Side-chain swaps in a nanobody designed against a bacterial ferredoxin

The target is a protein annotated as a ferredoxin from Pseudomonadota, and the sequence used may represent one domain of it. The site is a largely helical surface where acidic and basic side chains lie among small alanines and serines. All structures and binding effects described here come from computation rather than experiment.

Target sequence: MLNEEMRACIDNCIACYRICTEMAANHCLERGGAHLEPDHYRTMLACAEICRSSAQLMMLGTPLHQYSCAACAEICETCADSCRDLDGMEDCVSACEACAASCRKMANA

Starting nanobody sequence: EVQLVESGGGLVQPGGSLRLSCAASGFNFSGYMMSWVRQAPGKGLEWVAVINSLSTYIDYVDSVKGRFTISRDNAKKSLYLQMNSLRAEDTAVYYCARPNLRGGYRSLDLDVRGQGTLVTVSS

Predicted starting complex, target first:
């Protein structure tokens, strides 16, 4: 049975996965320019992937999530930094901040 | 120039309340996680609370959970700390800060810190 803290982290990761995917595929493609800079765009895709995987590992109820959550925290912080200077990316920044914070806790739990 | 200016400190009796404010300028306030840290007399800096850019993630040091509430108003570029049920051990200079996220938000590696506002809890 999952505790409240892990459940919150799962929810943050699912939200971050959805937001990064939707914004990369829609907002960033429509805006072009800096929103499609390759390192930025690939960072968003990497963030979406690690968030999805971390949520899954936590839902499985094994301690294996610690490895993915450690990576997720770092990648989400990088993604938040990448999005922070781009117009219209506020939801992505906020979601990445929340996911990174909760994943850092879960990586050490 | 990035500036954080705290206000609202003062002398209060145990069990009392204070609300701290922080005015931010010189950066895109709404794009950053913000924190409160404090330094008790003769002691080191201690992390107190954090809030992310859109207030969807909030955390506190255990000693203040249930008594302190962090909040922000991005339109006013302001950060707040509502402090209730104050205790003598809450006596400190309180700083508004923009944390460096490398190493985690509880890190005392701060990108920017204000000048602080003194809170004294005494009979």
């Amino acid at each position: 049975m999952l505790n409240e803290e892990m459940r919150a982290c799962i929810d943050n990761c699912i939200a971050c996965y959805r937001i990064c995917t939707e914004m990369a595929a829609n907002h960033c493609l429509e805006r072009g320019g800096a929103h499609l800079e390759p390192d930025h765009y690939r960072t968003m895709l990497a963030c979406a992937e690690i968030c999805r995987s971390s949520a899954q590992l936590m839902m499985l109820g094994t301690p294996l999530h610690q490895y993915s959550c450690a990576a997720c925290a770092e990648i989400c912080e990088t993604c938040a930094d990448s999005c922070r200077d781009l117009d219209g990316m506020e939801d992505c920044v906020s979601a990445c901040e929340a996911c990174a914070a909760s994943c850092r806790k879960m990586a050490n739990a | 120039e990035v500036q954080l200016v705290e206000s609202g400190g003062g002398l209060v009796q145990p069990g009392g309340s204070l609300r701290l404010s922080c005015a931010a300028s010189g950066f895109n306030f709404s794009g950053y996680m913000m924190s409160w840290v404090r330094q008790a007399p003769g002691k080191g800096l201690e992390w107190v609370a954090v809030i992310n850019s859109l207030s969807t993630y909030i955390d506190y040091v255990d000693s203040v959970k249930g008594r302190f509430t962090i909040s922000r108003d991005n339109a006013k570029k302001s950060l707040y700390l509502q402090m209730n049920s104050l205790r003598a051990e809450d006596t400190a200079v309180y700083y508004c800060a923009r944390p460096n996220l490398r190493g985690g938000y509880r890190s005392l590696d701060l990108d920017v810190r204000g000048q602080g506002t003194l809170v004294t809890v005494s009979s």

Residues are numbered sequentially along each chain, not by an antibody scheme. In the starting model, the binder's CDR1 loop meets target Arg84 through Gly31 and Tyr32, and Glu97 through Met33. In CDR2, Asn52, Ser53 and Thr56 form a hydrogen-bond network with target Ser94 and Glu97, while Asp59 makes a salt bridge with target Lys105. CDR3 reaches target Glu77, Ala101 and Lys105. Every swap is in the binder, and each variant is compared with its parent, the best design up to that point.

The first variant combines Leu54Arg in CDR2 with Leu101Ala in CDR3 and is predicted to weaken binding greatly. In the parent, Leu54 rests against target Glu90 and Ser94, and Leu101 against target Glu77. The variant has no reliable bound pose, and the effects of the two swaps cannot be separated here.

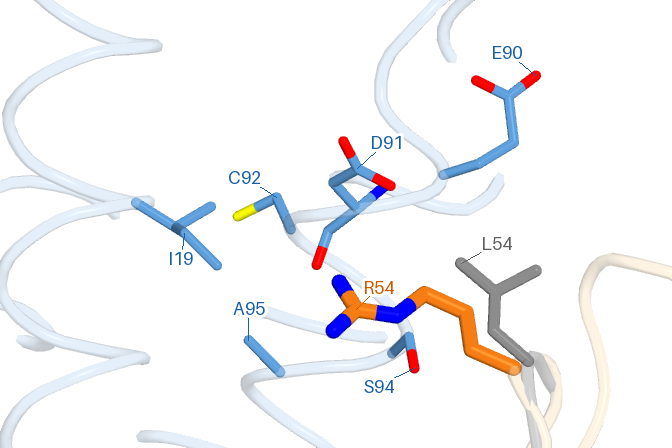
Leu54Arg laid onto the parent's pose near target Glu90, Asp91 and Ser94, with the old side chain gray, the new one orange and target residues blue. In every panel, a dashed line is a polar contact in that particular model; the text goes by what most predictions agree on, which may be fewer bonds.

Asn28Gly, in CDR1, is predicted to weaken binding sharply. Asn28 only grazes target Arg84, yet the glycine variant cannot be placed with confidence. So slight a contact does not explain the loss, although glycine may make the loop more flexible.

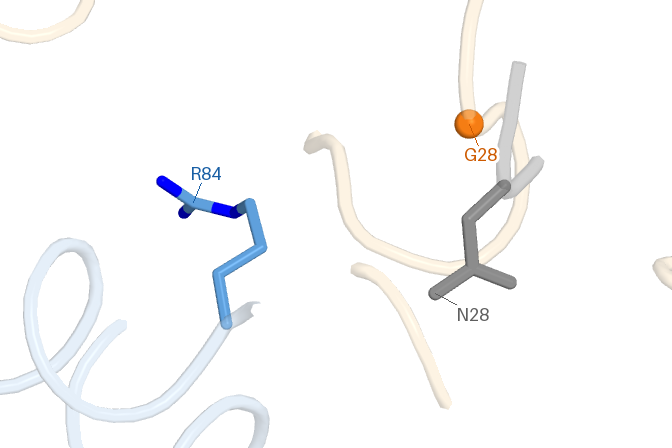
Asn28Gly beside target Arg84.

Together, Tyr32Trp in CDR1 and Ser53Tyr in CDR2 are predicted to weaken binding severely. Tyr32 lies against target Arg84, and Ser53 hydrogen-bonds to target Glu97 through both backbone and side chain. No dependable complex emerges with the larger rings. Crowding is plausible, but either swap could be responsible.

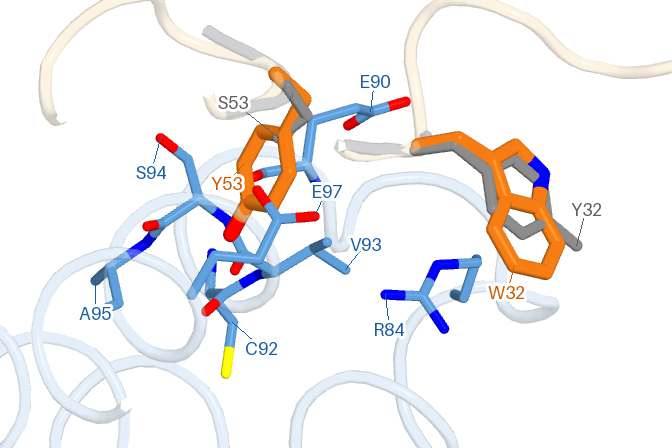
Tyr32Trp and Ser53Tyr laid onto the parent's pose near target Arg84, Ser94 and Glu97.

With Tyr57Arg in CDR2, binding is predicted to weaken greatly. The tyrosine ring covers target Ala98 and Ala101, and the pose becomes uncertain when arginine replaces it. A flexible, charged side chain is probably a poor substitute for a flat ring on this small nonpolar patch.

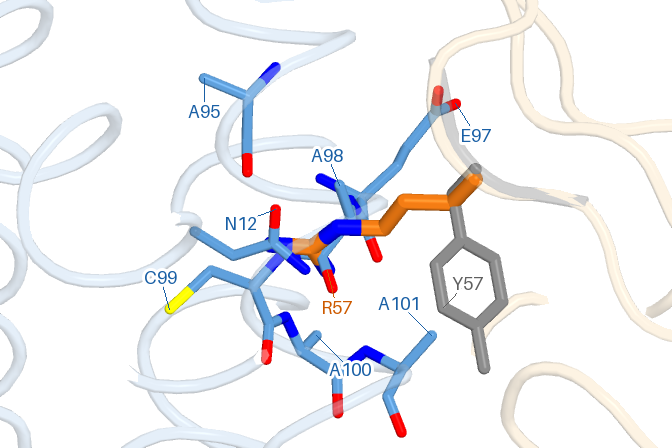
Tyr57Arg overlaid on the parent's pose by target Ala98 and Ala101.

The CDR3 swap Tyr105Arg is predicted to weaken binding by a wide margin. Tyr105 sits against target Ala101, whereas the variant finds no convincing placement. The swap may both remove useful ring packing and bring a positive charge too near target Lys105.

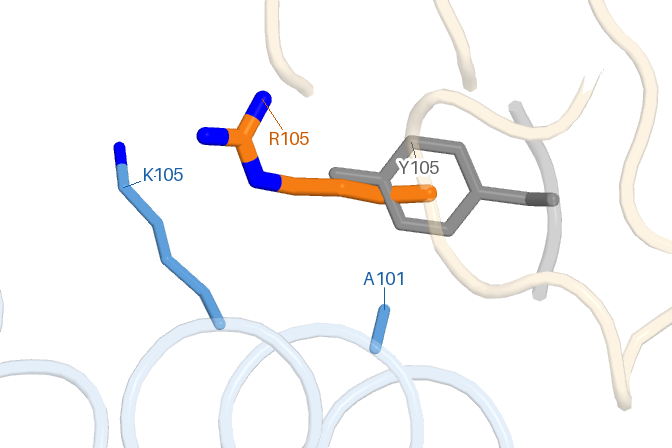
Tyr105Arg with target Ala101 and Lys105.

Asn28Trp is predicted to weaken binding greatly. The parent's faint contact with target Arg84 gives way to a complex that cannot be modelled reliably. Since the smallest and largest side chains both fare poorly here, asparagine may support the shape of CDR1, though the contacts do not establish this.

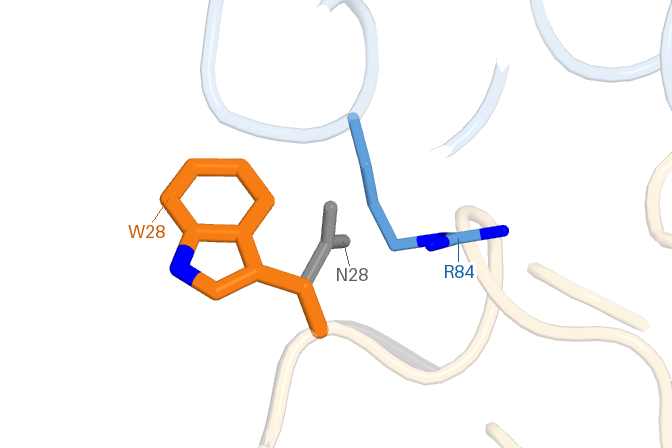
Asn28Trp laid onto the parent's pose beside target Arg84.

Arg106Trp, in CDR3, is predicted to strengthen binding greatly. Arg106 holds a positive charge close to target Lys105, whereas tryptophan lies against both Arg104 and Lys105 of the target. Binder Arg102 also gains a salt bridge with target Glu74 and a backbone hydrogen bond to target Arg104. The gain probably reflects relief of charge repulsion together with a broad ring that suits the long arms of these basic residues. This variant becomes the parent.

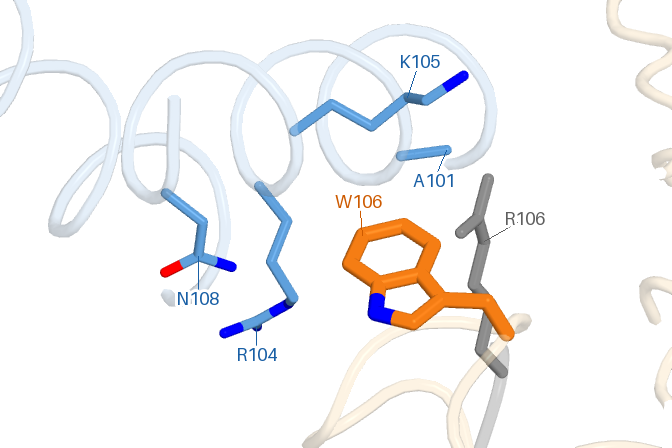
Arg106Trp among target Ala101, Arg104, Lys105 and Asn108.

Gly31Ser in CDR1 is predicted to leave binding essentially unchanged. Serine keeps the backbone hydrogen bond to target Arg84 and adds some packing against the same residue, apparently too little to matter. The swap is not carried forward.

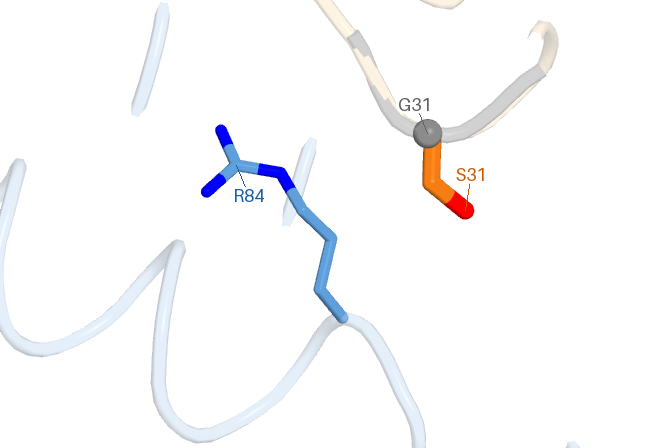
Gly31Ser next to target Arg84.

Pairing Ser53Ile with Tyr57Gln in CDR2 is predicted to weaken binding severely. In the parent, Ser53 hydrogen-bonds to target Glu97, and Tyr57 spans target Ala98, Ala101 and Ser102. The variant has no trustworthy pose. Isoleucine lacks the serine hydroxyl and glutamine lacks the ring, so either loss could contribute.

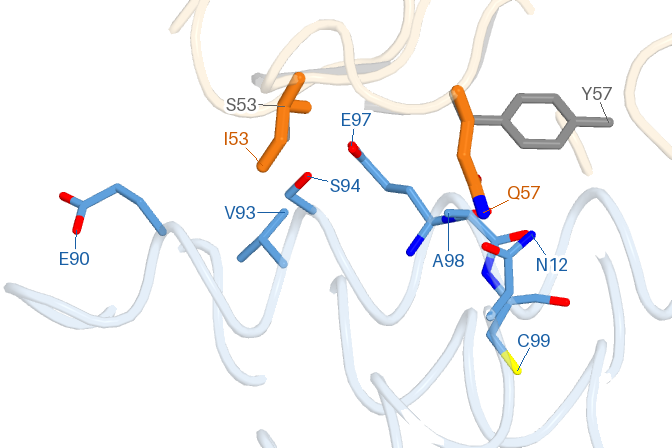
Ser53Ile and Tyr57Gln overlaid on the parent's pose near target Ser94, Glu97 and Ala98.

For Leu54Lys, binding is predicted to weaken. Lysine retains the packing on target Glu90 and Ser94 and adds a salt bridge with target Asp91, while binder Leu101 loses a backbone hydrogen bond to target Arg104. An exposed salt bridge often yields little because both charges are already well hydrated, and this one may not compensate for the fit of leucine.

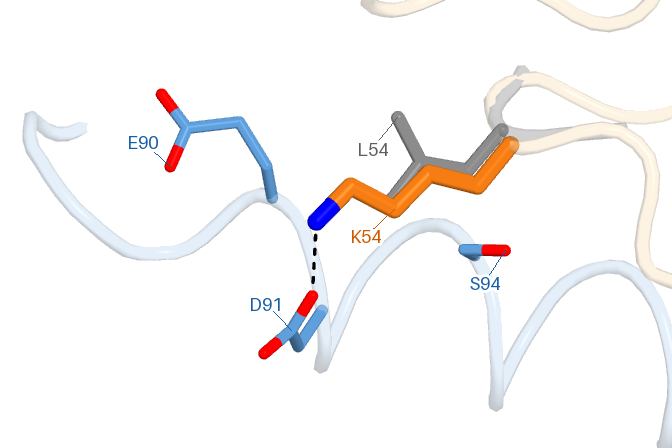
Leu54Lys with target Glu90, Asp91 and Ser94.

The Gly31Met swap is predicted to strengthen binding. Methionine preserves the backbone hydrogen bond to target Arg84 and extends across target Arg84, Glu90 and Val93. Its longer, nonpolar reach probably explains why it helps where serine does not. The backbone bond from binder Leu101 to target Arg104 disappears here too, so losing that bond need not be decisive. Met31 joins Trp106 in the parent.

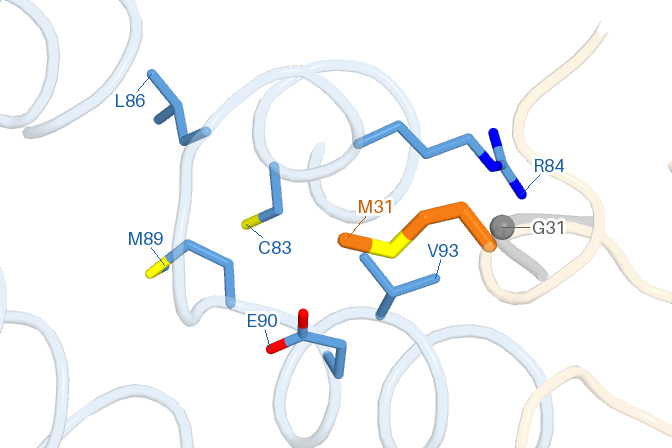
Gly31Met among target Arg84, Leu86, Glu90 and Val93.

Together, Leu101Ala and Gly104Asn in CDR3 are predicted to strengthen binding. Alanine gives up the leucine's packing on target Glu77 and only skims Glu77, Asp81 and Arg84. Binder Asn104, like the glycine before it, makes marginal contact with target Arg104, and it also brushes Asn108. Elsewhere, binder Gly103 gains backbone hydrogen bonds to target Glu77 and Arg104, Tyr57 gains packing on target Ser102, and Tyr105 loses a hydrogen bond to target Lys105. The loop appears to settle differently, but neither swap can be credited alone. Both are carried forward.

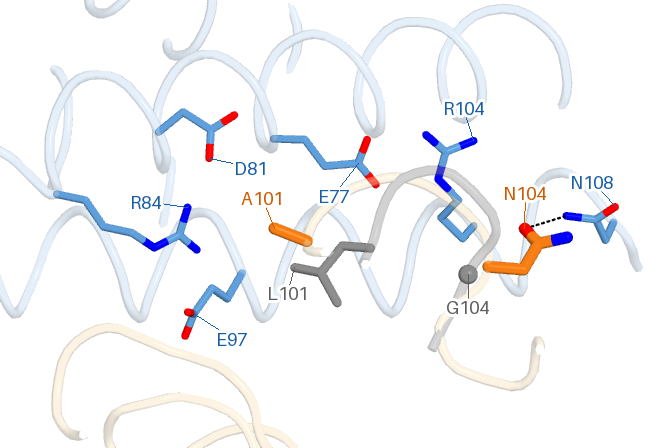
Leu101Ala and Gly104Asn near target Glu77, Asp81, Arg84, Arg104 and Asn108.

With Arg102Asn in CDR3, binding is predicted to weaken sharply. In this parent, Arg102 lies along target Glu77 and Thr78, hydrogen-bonds to Thr78 and forms a salt bridge with Asp81. The variant cannot be positioned reliably, probably because asparagine has neither the reach nor the charge for this acidic patch.

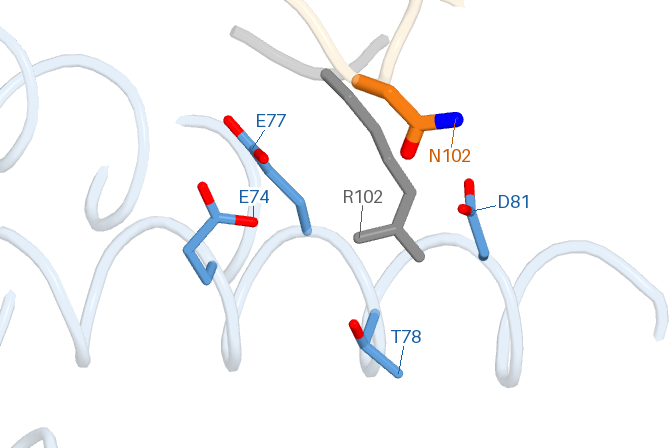
Arg102Asn laid onto the parent's pose near target Glu74, Glu77, Thr78 and Asp81.

Leu54Ile is predicted to weaken binding greatly. Isoleucine still meets target Ser94 but no longer reaches Glu90. The two side chains match in size and differ in where they branch, which suggests a strict requirement for shape, although the lost contact seems small for so large an effect.

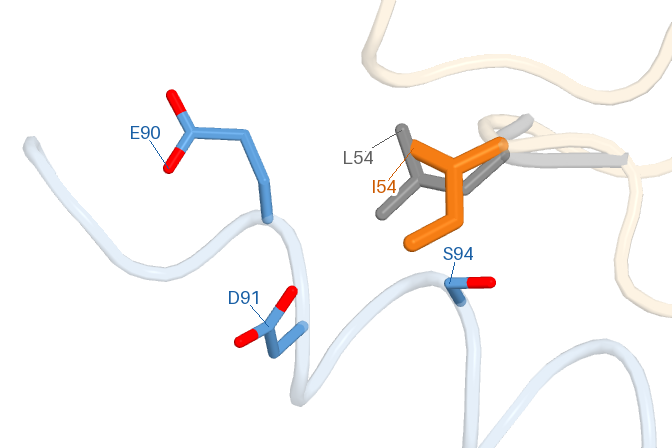
Leu54Ile beside target Glu90, Asp91 and Ser94.

The Met31Glu swap is predicted to weaken binding. Glutamate keeps the backbone bond and packing at target Arg84, but loses the packing on Glu90 and Val93 and puts a negative charge near Glu90. Binder Leu54 also loses its packing on target Glu90, and Gly103 its bond to target Glu77. Repulsion and lost packing likely outweigh the new contacts that binder Ala101 makes with target Glu77 and Arg104.

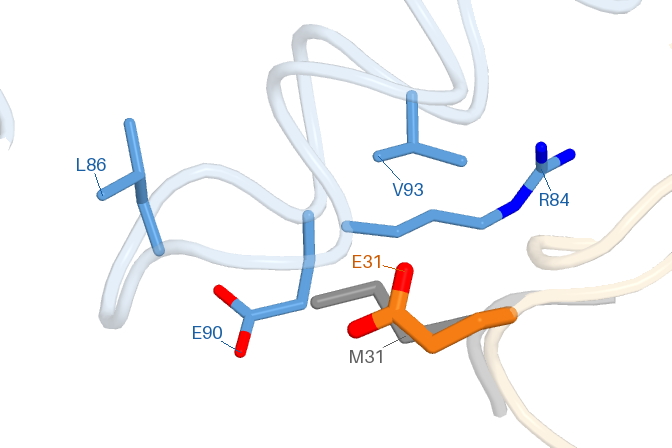
Met31Glu among target Arg84, Leu86, Glu90 and Val93.

Arg102Gly is predicted to weaken binding severely. It removes the whole side chain that engages target Glu77, Thr78 and Asp81, and no credible pose remains. Placing another glycine next to binder Gly103 may also loosen the loop.

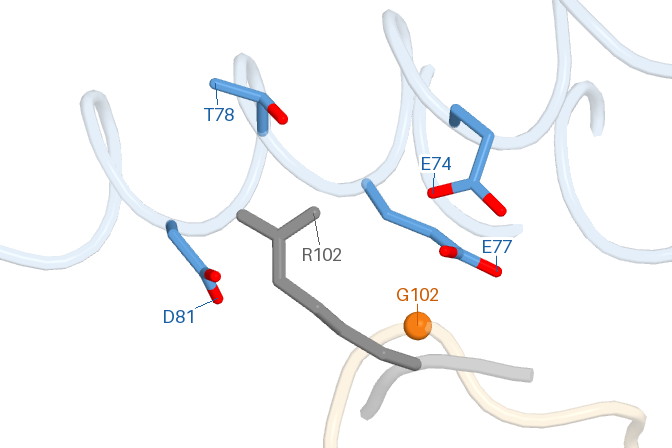
Arg102Gly overlaid on the parent's pose by target Glu74, Glu77, Thr78 and Asp81.

For Arg102Gln, binding is predicted to weaken greatly. Glutamine is longer than asparagine and can hydrogen-bond, but it cannot replace the salt bridge with target Asp81, and the placement is again uncertain. The swaps at this position suggest that polarity is insufficient without arginine's charge or full length.

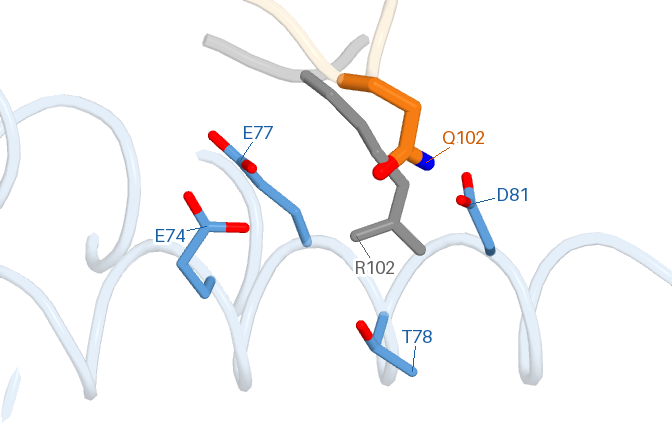
Arg102Gln laid onto the parent's pose with target Glu74, Glu77, Thr78 and Asp81.

Tyr57Arg, made now in the current parent, is predicted to weaken binding sharply. The ring that covers target Ala98, Ala101 and Ser102 is removed, and the model settles on no reliable complex. The same result in the starting design suggests that this preference holds despite the changes in CDR1 and CDR3.

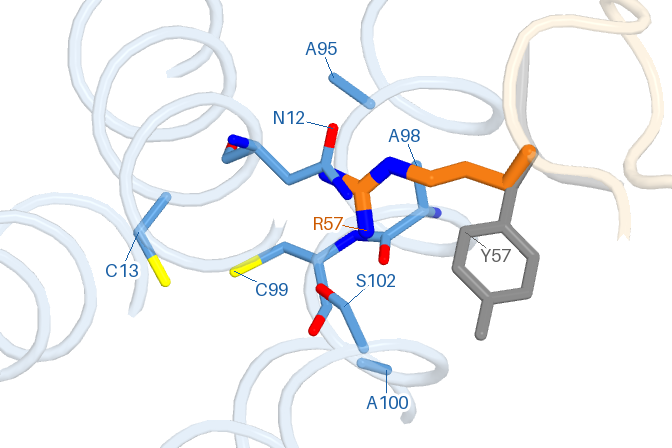
Tyr57Arg overlaid on the parent's pose near target Asn12, Ala98 and Ser102.

Leu54Phe is predicted to weaken binding by a wide margin. Phenylalanine touches target Glu90 and Ser94 as leucine does, but binder Gly103 loses its backbone bond to target Glu77, and Tyr105 its packing on target Lys105. Binder Ala101 gains a backbone bond to target Arg104. The local contacts do not explain the loss, though the distant changes hint that the larger ring shifts the whole nanobody.

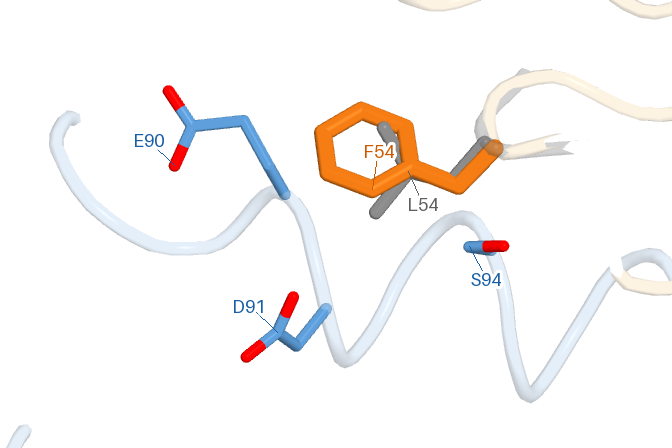
Leu54Phe with target Glu90, Asp91 and Ser94.

The best design overall carries Gly31Met, Leu101Ala, Gly104Asn and Arg106Trp. These swaps together are predicted to strengthen binding greatly over the start, and the interface is modelled with confidence.

Final nanobody sequence: EVQLVESGGGLVQPGGSLRLSCAASGFNFSMYMMSWVRQAPGKGLEWVAVINSLSTYIDYVDSVKGRFTISRDNAKKSLYLQMNSLRAEDTAVYYCARPNARGNYWSLDLDVRGQGTLVTVSS

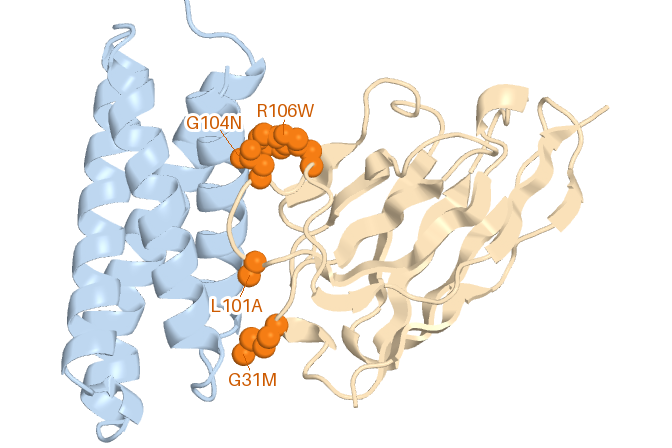
The whole final complex, with the target pale blue, the binder pale orange and the side chains that differ from the start shown as orange spheres.

The predictions favor a binder that matches each part of this mixed surface. At the target's basic Arg104 and Lys105, they favor a neutral aromatic at binder position 106, beside Tyr105. At the acidic patch around target Glu77 and Asp81, they favor the long, positive Arg102, with the Ala101 and Asn104 pair apparently helping the Gly103 backbone to bond. Position 31 does best with a long nonpolar side chain that reaches target Val93, and position 57 with a tyrosine over target Ala98 and Ala101. Leucine outperforms every replacement tried at position 54. The bonds from binder Asn52, Ser53 and Thr56 to target Ser94 and Glu97 persist in the final design, as does the Asp59 salt bridge with target Lys105, although no variant tests these binder residues singly.

The predictions argue against placing like charges near target Glu90 or Lys105, trading binder Tyr57 or Tyr105 for arginine, or replacing Arg102 with a shorter, neutral residue. They also favor keeping binder Asn28, which appears to matter despite making almost no contact with the target.